A nanobody against TusC, one candidate at a time

The target is the sulfurtransferase complex subunit TusC from Alteromonadaceae: MATLLIRQTHSPYDSSDASEGLDFALGATNFGHNVIVLFSGRGVLQLLNNQAPPAGTKNHAKRLNLLPLYDIEKCYVCSRSLTDFFPAALSDPTLLMNVVKPIETKEIASLLSQVDHVVTF

The starting design is this nanobody: QVQLVETGGGLVQAGGSLRLSCAASGNISGITPMGWFRQAPGKQRELVAAIQGSGRTKYADSVKGRFTISRDNTKGSVYLQMNSLKPEDTAVYYCAAVSLTSSGKYRSYWGRGTQVTVSS

Co-folded model of the target and the binder:
């Protein structure tokens, strides 16, 4: 058993990276690893509550809402990245999905030093 | 390929009980975690209870001791027994499930929801 941090750094729908990161996180949990998810950079855009996905694509937000079903409860969003890429969520917290907890840069550094592996998507 | 259909919702007085059922149809092989979420007006969807293929259960703090999740692995059905209902339990309740496909992708499924209304 290892502790894995899955870093989500891409917006939803622009590429397969966001979806692949989610699949990896779910798979790692299935193999008995502890999984932490961190949204940073443009990855914070995955966290828009009530997304309107492009025609013919899956609703990524509905997939993220299922993280608690897999016991993935340590889901974090970089506060600096919210300021930089999703500032509307700072003014209106209802725009941000409730599955994540904001953390500061100092806390992220501590978290990175405590995990066994970091996988970035 | 999988459809989830919830039944058992309705109007009930505070202190009463309801039993929700969720039937899965289609290719139910590979379904492992199933659970119930709820969404009250003006709020985001939240986990109420989850059950793993192993039978391990998990509950939101607000419902522990009052709600019991169970499943029938042979039918792919999941149930939620809701006792000692309170007005704050009023919400649309959704059944959810996840399956692993033969290609290694995870598929998520949501039911259409069933309304539970608890009057004071």

Numbering runs sequentially along each chain, without an antibody scheme. The nanobody lies across a largely helical surface. Its Pro33, Phe37, Leu47, Val98 and Trp110 cover a hydrophobic patch formed by target Leu66, Pro68, Leu69 and Tyr70. CDR2 forms salt bridges with target Asp71 and Glu73, while Tyr106 in CDR3 rests against target Asp23, Leu26, Gly27 and Asn30.

All structures and outcomes here are computed, and none has been measured. Each candidate is built from, and compared with, the best design so far, called the template. Replacements are always in the binder.

What does V98S do in CDR3? Predicted affinity rises. Valine only leans on target Tyr70, whereas serine keeps that contact and adds a hydrogen bond, probably explaining the gain. Ser98 enters the template.

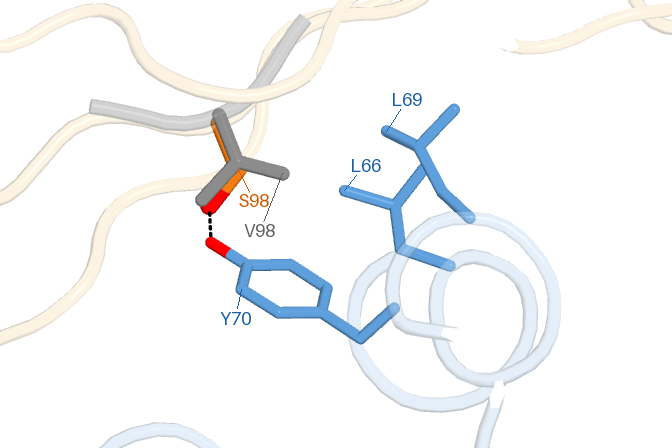
V98S beside target Leu66, Leu69 and Tyr70, with the old side chain gray, the new one orange and target residues blue. Dashes in these pictures mark polar contacts in a single prediction; the description keeps to bonds found in a majority of the models.

How does R56S + S98P + S108K + Y109F fare? It ranks far lower and cannot be placed reliably on the target. Serine cannot reproduce Arg56's salt bridge to target Asp71, proline lacks Ser98's hydroxyl, and Lys108 brings charge near target Leu66. Any of these could contribute.

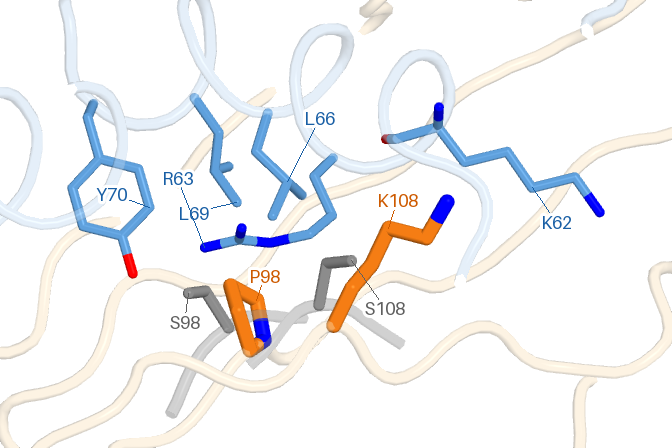
S98P and S108K near target Lys62, Arg63, Leu66, Leu69 and Tyr70.

What follows from M34P + S98F? Predicted affinity falls sharply, leaving the binding geometry uncertain. Met34 in CDR1 only grazes target Leu69, so proline may instead disturb the fold. Phenylalanine adds bulk beside target Tyr70 and gives up the hydrogen bond.

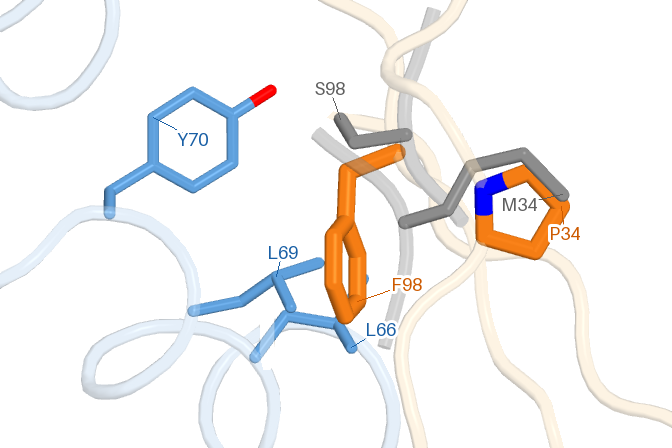
S98F and M34P overlaid on the template's pose, with target Leu66, Leu69 and Tyr70.

And M34D + K58H + R107W + S108M? This is expected to be a much weaker binder, with no dependable docked position. Histidine is a poor substitute for binder Lys58's salt bridges to target Asp71 and Glu73, and Asp34 may bury a charge, though neither is tested alone.

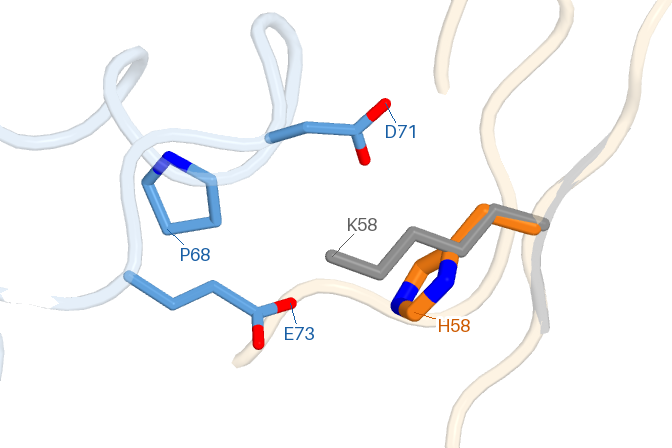
K58H overlaid on the template's pose, with target Pro68, Asp71 and Glu73.

Where does T32Y + G35E land? It ranks far lower, and the complex becomes uncertain. In CDR1, Thr32 has no steady contact, while Gly35 just brushes target Leu69. Glutamate there plausibly forces both bulk and charge against the hydrophobic patch.

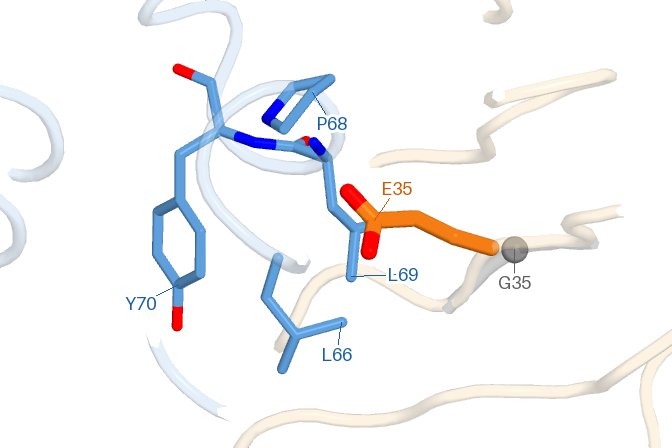
G35E overlaid on the template's pose, with target Leu66, Pro68, Leu69 and Tyr70.

What comes of G53P + K58R in CDR2? Predicted affinity rises substantially. Arg58 keeps lysine's salt bridges to target Asp71 and Glu73, lies against both, and hydrogen-bonds to the backbone of target Pro68. Binder Phe37 shifts from target Leu66 toward Asn65 and Pro68. Pro53 makes no steady contact but may stiffen the loop, so the credit cannot be assigned. Both replacements carry forward.

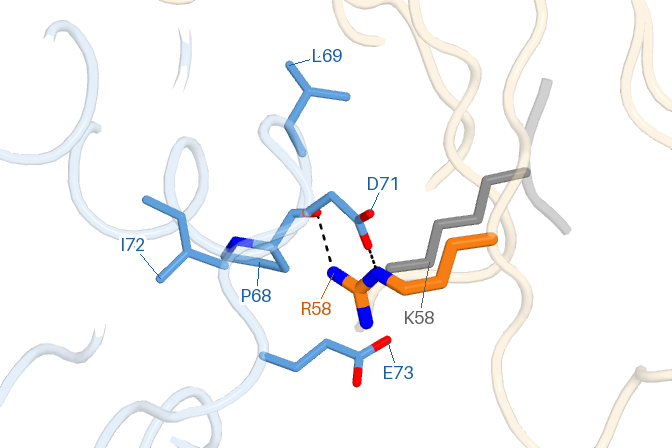
K58R among target Pro68, Leu69, Asp71 and Glu73.

Does Q52R, also in CDR2, change the picture? The ranking is about the same. Glutamine hydrogen-bonds to the backbone of target Leu69, while arginine bonds to target Asn30 and the Tyr70 backbone. The exchange appears even, and the template keeps Gln52.

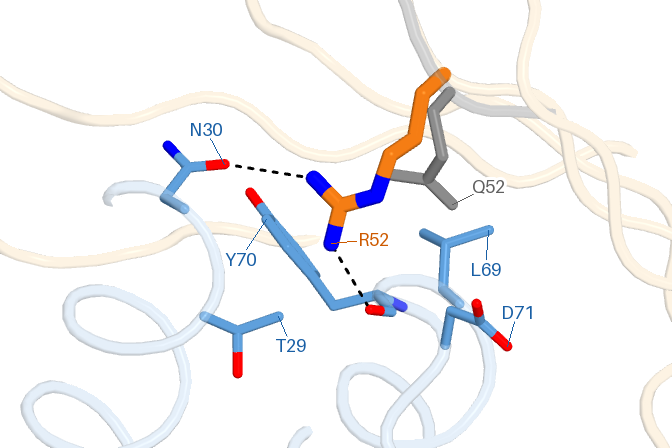
Q52R with target Asn30, Leu69, Tyr70 and Asp71.

What about S108A in CDR3? Predicted affinity is essentially unchanged. Both small side chains touch target Leu66, suggesting that the hydroxyl matters little here. Ser108 stays.

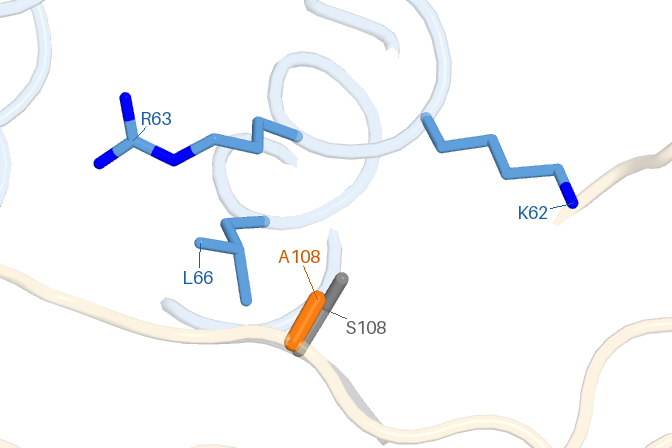
S108A beside target Lys62, Arg63 and Leu66.

How does T32G + R58N + K105R + R107D compare? It is expected to be a stronger binder. Arg107 sat near the target's own Lys58, positive against positive, and aspartate turns that repulsion into a salt bridge. This may outweigh the losses. Binder Asn58 hydrogen-bonds to target Asp71 but surrenders two salt bridges, Arg105 touches target Asp23 without lysine's salt bridge, and Gly32 drops a faint contact with target Tyr70. All four join the template, their separate effects unknown.

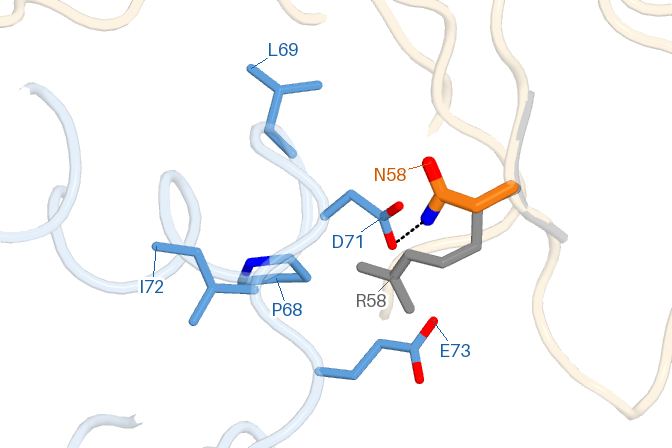
R58N with target Pro68, Leu69, Asp71 and Glu73.

What is the effect of S98K + S99E? Predicted affinity falls steeply, and no trustworthy arrangement emerges. Ser98 bonds to target Tyr70 and Ser99 skims it. Two long, charged side chains probably fit poorly around that ring.

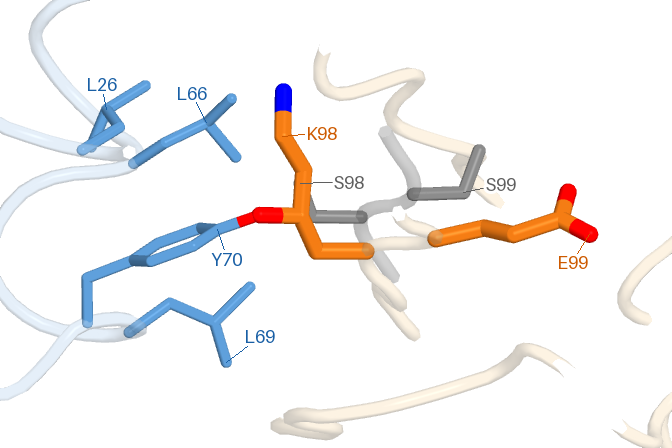
S98K and S99E near target Leu26, Leu66, Leu69 and Tyr70.

How does N58Y + Y106Q turn out? It ranks far lower, without a reliable fit. Tyr106 touches target Asp23, Leu26, Gly27 and Tyr70, a broad surface that glutamine is unlikely to cover. Tyr58 may also disrupt the hydrogen bond to target Asp71.

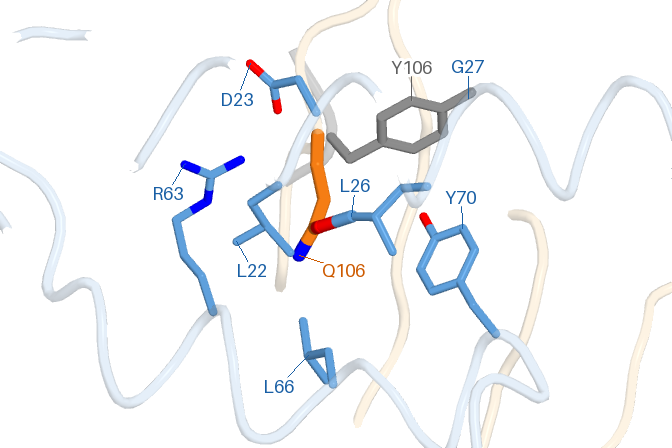
Y106Q with target Asp23, Leu26, Gly27, Arg63 and Tyr70.

What happens with A50P + R56H + N58S + S108R? A much weaker binder is expected, its placement unresolved. Three replacements alter the CDR2 residues that meet target Leu69 and Asp71, including the salt-bridging Arg56. Arg108 may also be repelled by target Lys62 and Arg63.

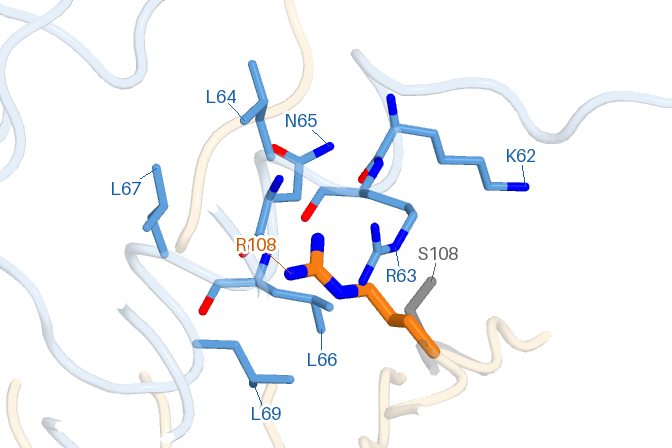
S108R overlaid on the template's pose, with target Lys62, Arg63 and Leu66.

Where does A50V + N58V stand? It ranks lower. Val50 touches target Leu69 as alanine did, but binder Phe37 loses that contact, perhaps through crowding. Val58 cannot hydrogen-bond to target Asp71 and scarcely reaches it. A new bond from binder Gln52 to that aspartate apparently does not compensate.

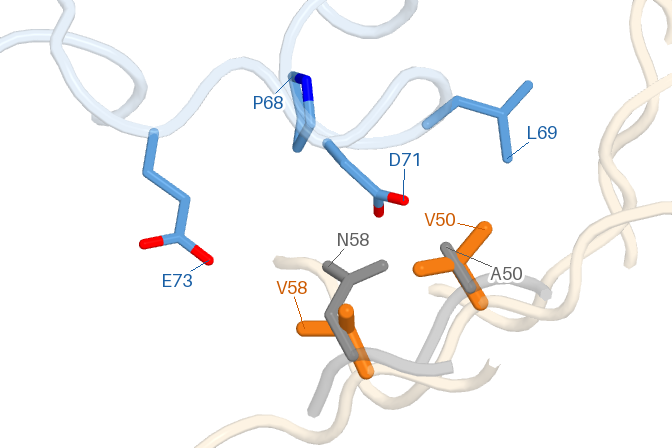
A50V and N58V with target Pro68, Leu69, Asp71 and Glu73.

What does G104D + S108A give? Predicted affinity falls. S108A alone was neutral in an earlier template, so suspicion rests on G104D. Gly104 lies at the edge of target Asp23, where another acid could be repelled or reshape the loop. Asp104 makes no steady contact, and binder Tyr106 loses its backbone hydrogen bond to Asp23.

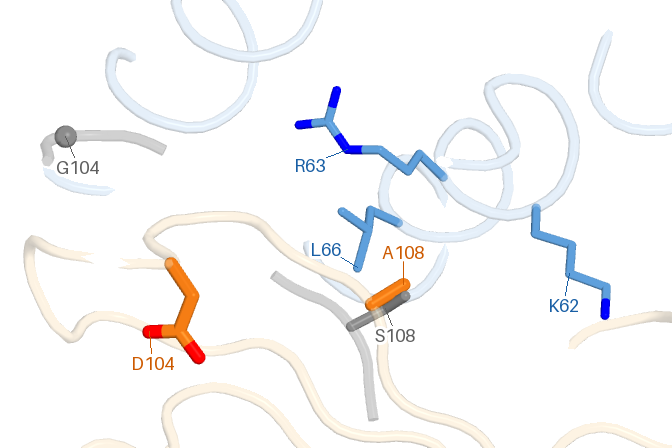
S108A and G104D, with target Lys62, Arg63 and Leu66.

How does Q52Y + S98T perform? It ranks far lower. Tyr52 keeps the bond to target Leu69's backbone and adds packing, while Thr98 still bonds to target Tyr70. Binder Phe37 and Ala50 lose their contacts with target Pro68 and Leu69 respectively, but the contacts do not explain so large a drop.

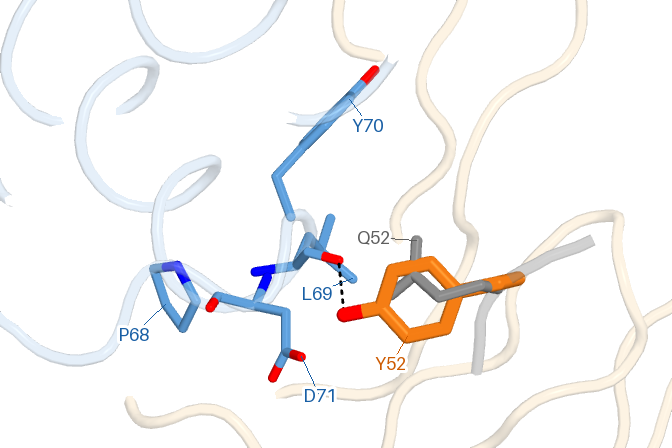
Q52Y with target Pro68, Leu69, Tyr70 and Asp71.

What does P33L do in CDR1? Predicted affinity falls markedly. Leucine touches target Leu69 and Tyr70 just as proline does, yet binder Gln52 loses its hydrogen bond to Leu69 and Arg56 its salt bridge to target Asp71. Compact, rigid proline probably lets CDR2 sit close.

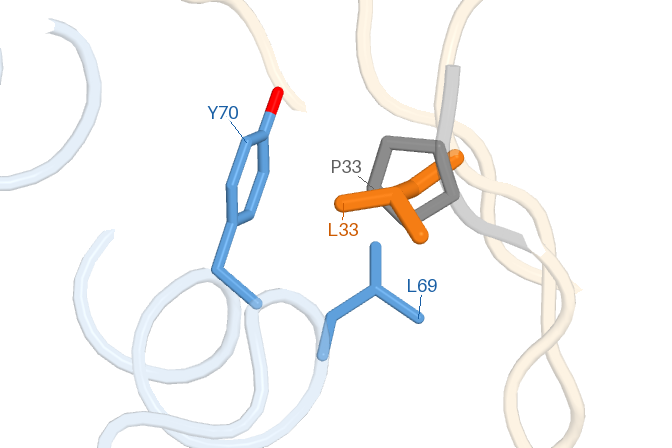
P33L against target Leu69 and Tyr70.

The best design carries T32G + G53P + K58N + V98S + K105R + R107D. It has a confidently predicted interface and ranks far higher than the start: QVQLVETGGGLVQAGGSLRLSCAASGNISGIGPMGWFRQAPGKQRELVAAIQPSGRTNYADSVKGRFTISRDNTKGSVYLQMNSLKPEDTAVYYCAASSLTSSGRYDSYWGRGTQVTVSS

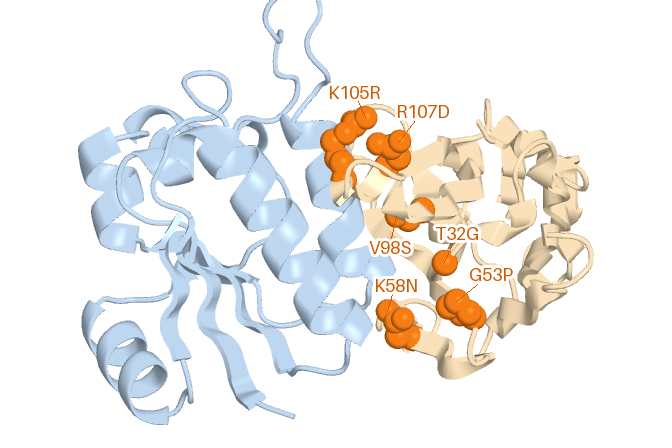
The whole final complex, with the target pale blue, the binder pale orange and side chains that differ from the start as orange spheres.

The predictions favor close, uncrowded coverage of target Pro68, Leu69 and Tyr70 by binder Pro33, Phe37, Leu47 and Ala50, with Ser98 bonding to Tyr70. Target Asp71 suits a positive partner at binder position 56 and a hydrogen-bond donor, arginine or asparagine, at 58. In CDR3 they favor aromatic Tyr106 across target Asp23, Leu26 and Gly27, an acid at 107 facing target Lys58, and serine or alanine at 108 beside target Leu66. Framework Gln44 and Trp110 extend the interface to target Asn98 and Lys62 respectively, though neither is varied.

The predictions disfavor leucine at binder position 33. Less certainly, since those replacements come in groups, they argue against bulk or charge at 35, 98 and 108, an acid at 104, and changes to Met34.